# Fitting a nanobody to the helices of a Shewanellaceae recombinase

How do you grip a surface where charged side chains sit beside aromatic and aliphatic ones? This mostly helical site on a Shewanellaceae recombinase poses that problem. Its many carboxylates are costly to bury without partners, while its nonpolar patches call for a close fit.

The target, possibly one domain of the protein: MIEEELTEQQLENLKEENDSLLKEFEEWLLATGLKQTTVNTHVSNVEFFVNDYLLAYDGVRPEDGIDEISYFMGSWFIRKALWASIGSLKSNAASFKKFYTFLYEKGLIGSEDLETLKQTIKLGMTDWLDELEDCDSLSDDFF

The starting nanobody: DVQLQASGGGSVQAGGSLRLSCVASQNIDRFYPLGWYRQVPGSQRERVALILGSITDYAGSVEGRFTISRDNAKNSIYLQMNNLKPEDSAVYYCRAKDDGNYWGQGTQVTVSS

Structure prediction before any mutation:
Amino acid sequence: MIEEELTEQQLENLKEENDSLLKEFEEWLLATGLKQTTVNTHVSNVEFFVNDYLLAYDGVRPEDGIDEISYFMGSWFIRKALWASIGSLKSNAASFKKFYTFLYEKGLIGSEDLETLKQTIKLGMTDWLDELEDCDSLSDDFF
Amino acid sequence: DVQLQASGGGSVQAGGSLRLSCVASQNIDRFYPLGWYRQVPGSQRERVALILGSITDYAGSVEGRFTISRDNAKNSIYLQMNNLKPEDSAVYYCRAKDDGNYWGQGTQVTVSS
């Protein structure tokens, strides 16, 4: 069984688990001394990834989402989010590093997974920014 | 739809080598992740070796022993597996992702001690 289709109830349960985890993430961020507005941005960025992308498309849990970061950042987000910009890509990158650090501290991922996440972002960001520029150029030309 | 055909599995003694192949029905340039996962019955599928755009990533348990490669002209990816261990025994699946999520049918690798 390569992939099983989740029931509506299973998706709702996963959504509730994600929302609970996001609340814990918010509390963790506040404990680091960040302003509430900055915390809200990080939580919103992560919520979009885990709920609108991971859960909605493949039913992937957040702790299993590291492999999905490259396609999200380099293609899906750029094409689907109306607010996609250089700033929001960099903001996503910062948020994902904080979120996966939080998951590591909770024991939900190991140190190798956290390092993989950090390397993926570090090595991928240039390509993702280039893809955004290409996409923006096509959009501008059309209008 | 994209179809993926995995092959190259088999039985081998510990310390041996195998080479897996996965042929896609379409050009593979656009996919990421593109690569290999494996699954032991009763366990979750785990990452083995992936091409993620310009990045190549390996699970720690296979790093230094396995090498992923691609041949765009043949719409193929490969997994060279060296110094195989009994814990490498699993069904190996190739994966290609764009807006869709495509999996090969799997190929069994069995490593005897």

Numbering runs sequentially along each chain, without an antibody numbering scheme. All structures and binding outcomes here are computed, not measured. Each candidate edits the working design, the best nanobody so far, and is compared with it.

## Across the three loops

Problem: What does I55L/D99T do? In CDR2, I55 packs against target T120 and L123. In CDR3, D99 hydrogen-bonds to target Y71 and forms a salt bridge with target R79.

Solution: The candidate is expected to be a much weaker binder, with no reliable pose. Threonine cannot keep the salt bridge, but leucine's different branching may also matter.

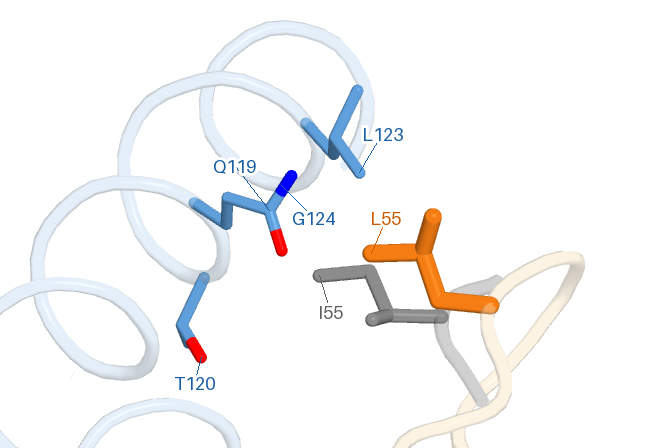
I55L near target T120 and L123, overlaid on the earlier pose, with the old side chain gray, the new one orange and target residues blue. These views use one predicted model apiece and draw its polar contacts as dashes; the discussion ignores those that don't recur across predictions.

Problem: How about Y32R/R95Y? CDR1's Y32 lies against target S70, Y71 and G74, hydrogen-bonding to the G74 backbone, while CDR3's R95 pairs with target E68.

Solution: Much weaker binding is predicted, and the placement is uncertain. Aromatic packing and a charge pair disappear together, so either could be responsible.

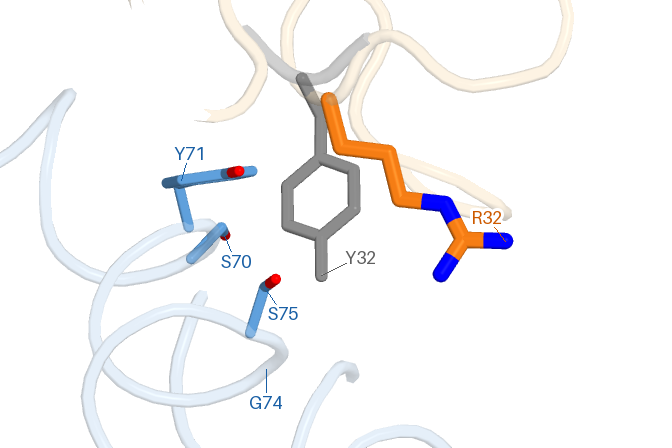
Y32R near target S70, Y71 and G74, overlaid on the earlier pose.

Problem: And Y32F/L50I? This removes the hydroxyl from Y32, beside target G74, and reshapes CDR2's L50, which rests on target D67.

Solution: We get a weaker predicted binder without a dependable pose. The lost hydrogen-bond donor and the altered branching are both plausible causes.

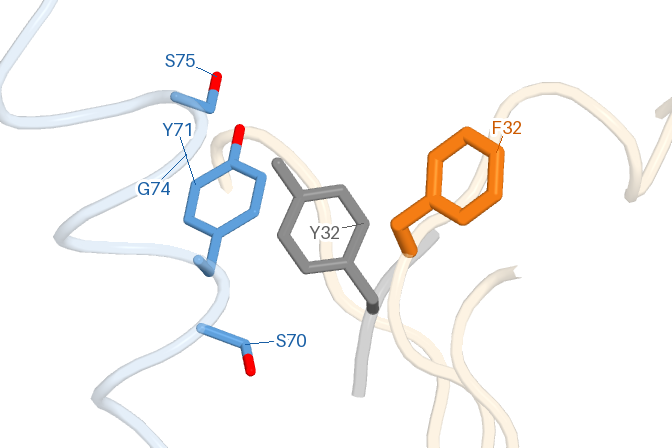
Y32F beside target S70, Y71 and G74, superimposed on the earlier pose.

Problem: What happens with S54A, at a CDR2 serine that hydrogen-bonds to target D127?

Solution: Expected binding is about the same, and the working design stays. Alanine only grazes D127, suggesting that the hydrogen bond contributes little, perhaps because water can replace it.

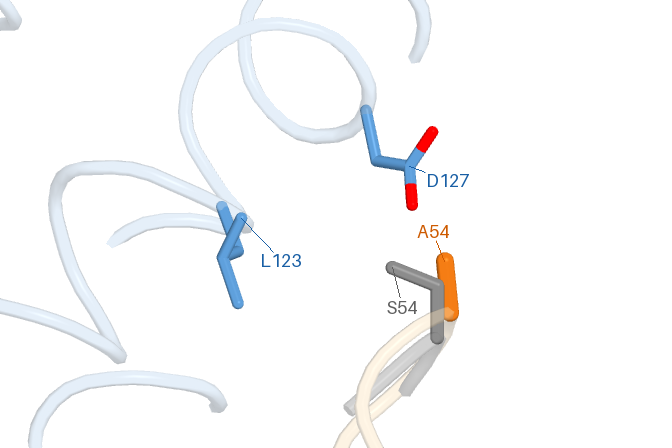
S54A near target L123 and D127.

Problem: CDR3's D98 packs against target Y71. What follows from D98N?

Solution: This candidate is expected to bind much more weakly, and it finds no convincing pose. Asparagine keeps the shape and drops the charge, but D98 has no salt bridge to lose, so the contacts leave this unexplained.

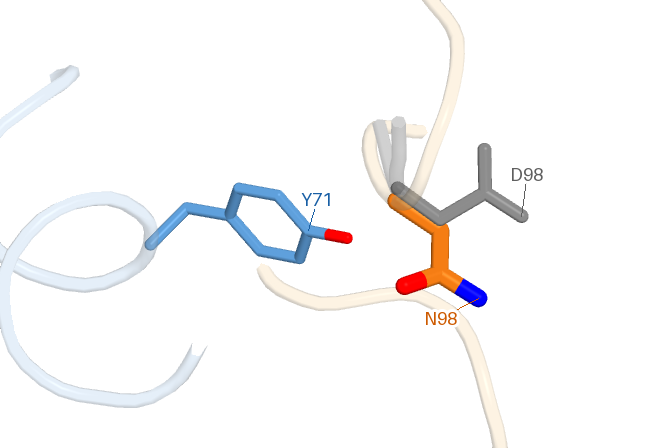
D98N beside target Y71, overlaid on the earlier pose.

## Around target D67 and Y71

Problem: What does P33L do in CDR1, where proline brushes target D67 and E68?

Solution: Predicted binding is much weaker, with no trustworthy placement. Proline may hold the loop in shape, or leucine may crowd the carboxylates.

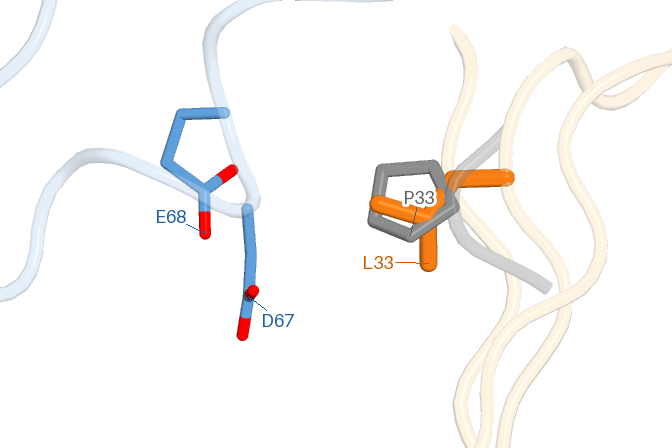
P33L near target D67 and E68, overlaid on the earlier pose.

Problem: CDR2's L52 lightly touches target D67, S70 and T120. How does L52N fare?

Solution: A weaker binder is expected, and its pose is unresolved. Leucine may supply nonpolar cover or loop support that an amide cannot.

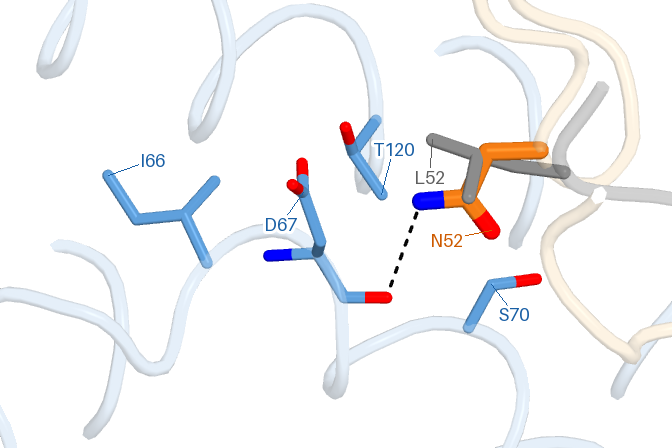
L52N among target I66, D67, S70 and T120.

Problem: What about Y32F/D98E, which trims one neighbor of target Y71 and lengthens another?

Solution: The prediction is weaker binding, without a settled pose. Both candidates containing Y32F lose ground, which hints that the hydroxyl helps, though neither tests it alone.

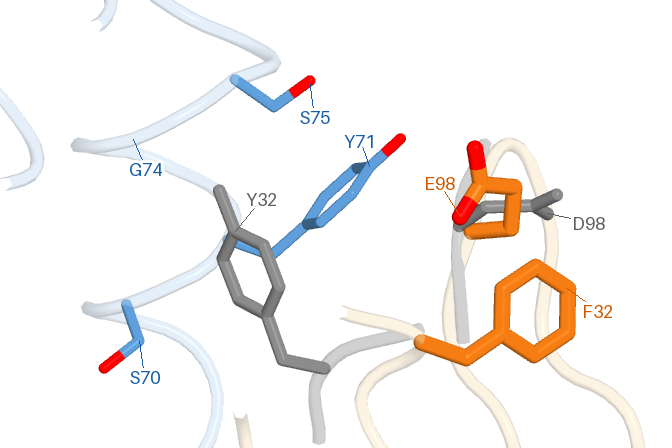
Y32F/D98E near target S70, Y71 and G74, overlaid on the earlier pose.

Problem: R95 pairs with target E68, and D99 with target R79. What comes of R95H/D99W?

Solution: It is expected to be a weaker binder and cannot be placed reliably. Histidine is short and mostly neutral, and tryptophan is uncharged, so both salt bridges are probably lost.

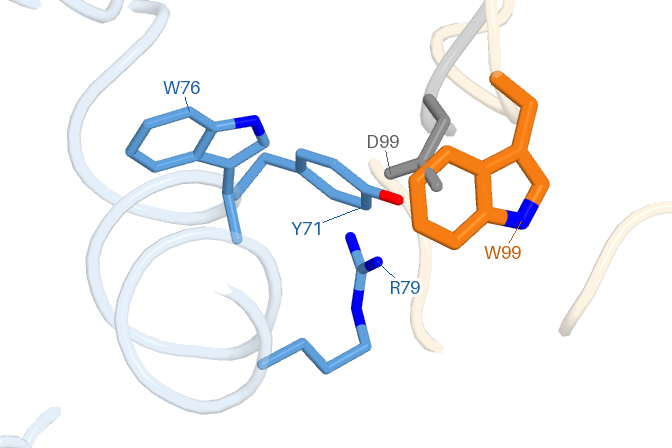
D99W near target Y71, W76 and R79, superimposed on the earlier pose.

Problem: What if D98K reverses the charge next to target Y71?

Solution: Modelled binding becomes much weaker, and no clear pose emerges. Lysine might disturb a loop already carrying R95 and K97, though that is speculation.

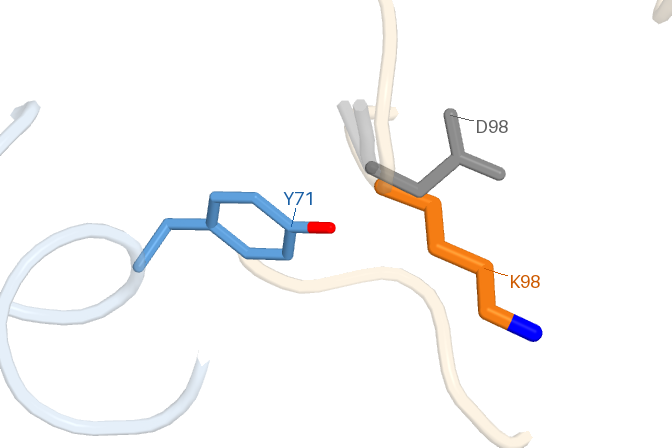
D98K beside target Y71, overlaid on the earlier pose.

## The edges of the interface

Problem: How does S54V/D98F fare, putting hydrophobic groups at the contacts with target D127 and Y71?

Solution: A much weaker binder is predicted, again without a firm pose. Either side chain could be too bulky, and their effects cannot be separated.

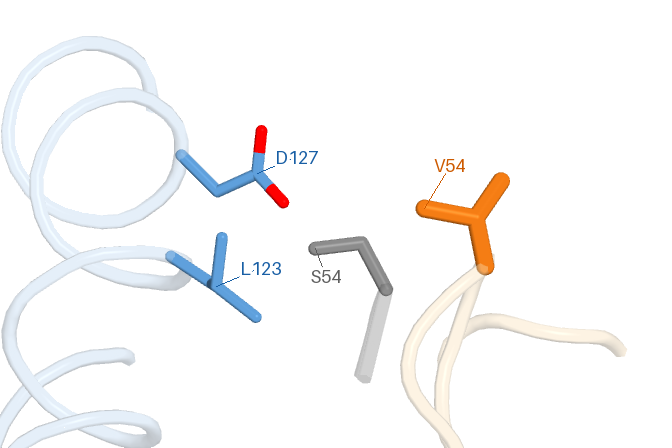
S54V near target L123 and D127, overlaid on the earlier pose.

Problem: What does S54A/D57I do? S54 hydrogen-bonds to target D127, and CDR2's D57 sits close to the like charge of target D67.

Solution: This candidate is expected to be a much stronger binder and becomes the working design. I57 packs against target T120, and A54 just brushes D127. The nanobody's K97 trades its salt bridge with target D58 for packing on target Y71. Since S54A alone changes little, D57I probably drives the gain by replacing repulsion with nonpolar contact.

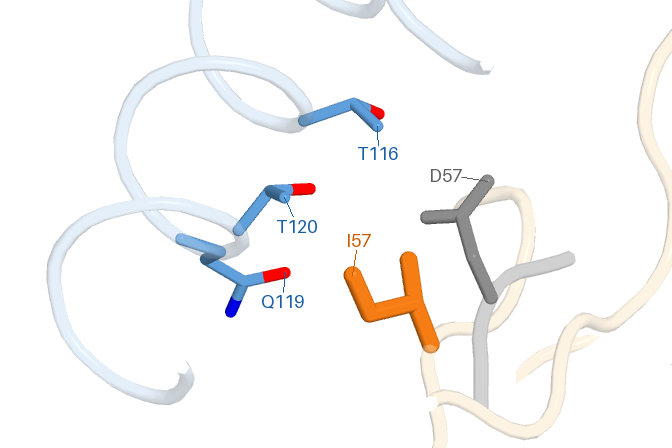
D57I near target T116, Q119 and T120.

Problem: CDR1's R30 makes no lasting contact with the target. What happens with R30D?

Solution: Stronger binding is predicted, so R30D joins S54A/D57I in the working design. D30 makes no lasting contact either. Elsewhere, L52 gains a backbone hydrogen bond to target S70, I55 packs on target T120, and K97 returns from target Y71 to target D58. The effect seems indirect, perhaps through loop positioning.

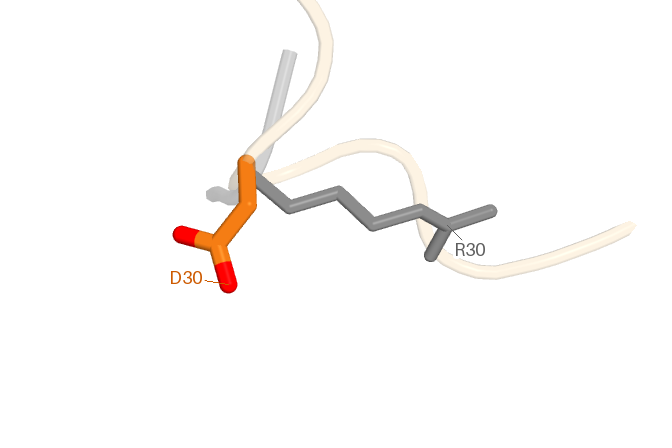
R30D, with no target residue near enough to draw.

## CDR3 at target Y71 and R79

Problem: What does D99Y do to the working design, where D99 bonds to target Y71 and R79?

Solution: The result is expected to be a much weaker binder. Y99 keeps the backbone hydrogen bond to Y71 and packs against target W76 and K80, but loses the side-chain hydrogen bond and salt bridge. Farther off, the nanobody's R47 gains contact with target T116, while L52 loses its bond to target S70. The added packing apparently cannot replace a well-placed carboxylate.

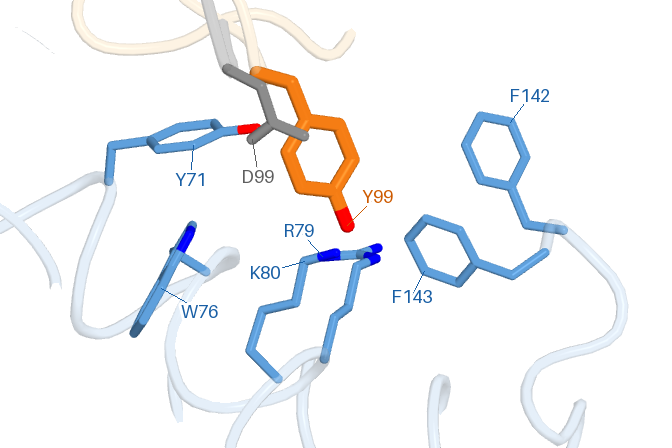
D99Y among target Y71, W76, R79 and K80.

Problem: And D98N/D99Y? D98 now only skims target Y71, while D99 bonds to both that residue and target R79.

Solution: Here too, predicted binding is much weaker. N98 packs on Y71, and Y99 again reaches target W76 and K80 without a salt bridge. The resemblance to D99Y alone points to the missing carboxylate at 99.

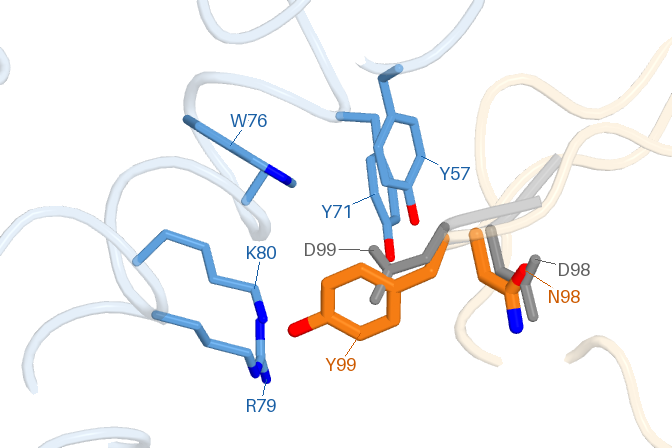
D98N/D99Y near target Y71, W76, R79 and K80.

Problem: What does D98N alone do now, at this light contact with target Y71?

Solution: Expected binding is essentially unchanged, and the edit is not kept. N98 packs on Y71, while L52 loses its backbone bond to target S70. The same edit fared badly in the starting design, so the improved interface may be more forgiving.

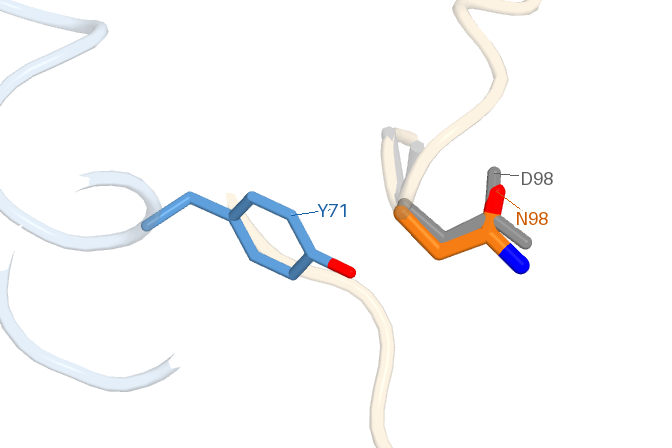
D98N next to target Y71.

## CDR2 at target D67 and S70

Problem: What comes of L50R/L52N? L50 rests on target D67, and L52's backbone hydrogen-bonds to target S70.

Solution: The candidate is expected to be a much weaker binder, with no credible pose. Arginine could in principle pair with D67, but the nanobody's R47 already does. Crowding or the loss of the leucines' nonpolar surface may be responsible.

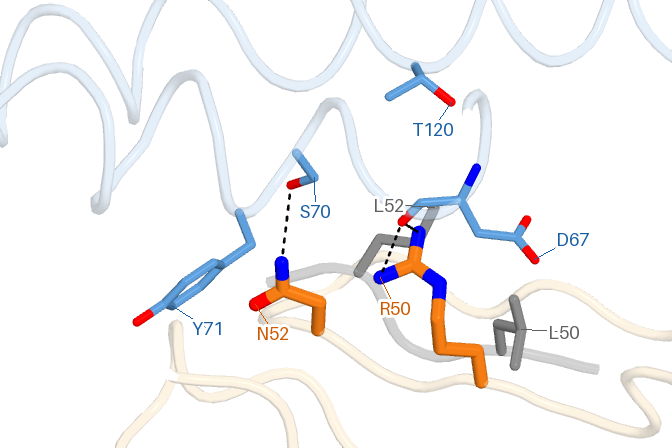
L50R/L52N near target D67, S70, Y71 and T120.

## What the target wants

The best design overall is R30D/S54A/D57I: DVQLQASGGGSVQAGGSLRLSCVASQNIDDFYPLGWYRQVPGSQRERVALILGAITIYAGSVEGRFTISRDNAKNSIYLQMNNLKPEDSAVYYCRAKDDGNYWGQGTQVTVSS

It is expected to be a much stronger binder than the starting nanobody, though its modelled interface is only moderately certain.

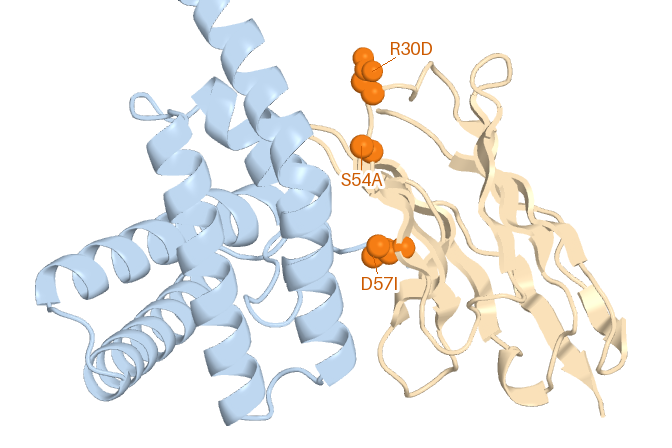
The final complex, with the target pale blue, the nanobody pale orange and the changed side chains as orange spheres.

The predictions favor matched charges around the target's helices. The nanobody's R47, R95 and K97 meet target D67, E68 and D58, respectively, with Y37 also bonding to D67. Aspartate at 99 serves both target Y71 and R79, and tyrosine is a poor substitute.

They also favor keeping Y32 against target S70 and Y71, P33 and L50 against target D67, leucine at 52, and I55 against target T120 and L123. The evidence for 32, 50, 55 and 95 comes only from combined edits.

The largest predicted gain comes with isoleucine replacing the acid at 57, near target D67. Its own packing on target T120 is not a steady feature of the final model, so relief of repulsion may matter more. Aspartate is favored over arginine at 30, position 54 accepts serine or alanine, and 98 tolerates asparagine only in the improved design. Avoid placing like charges together, and avoid trading an existing salt bridge for bulk.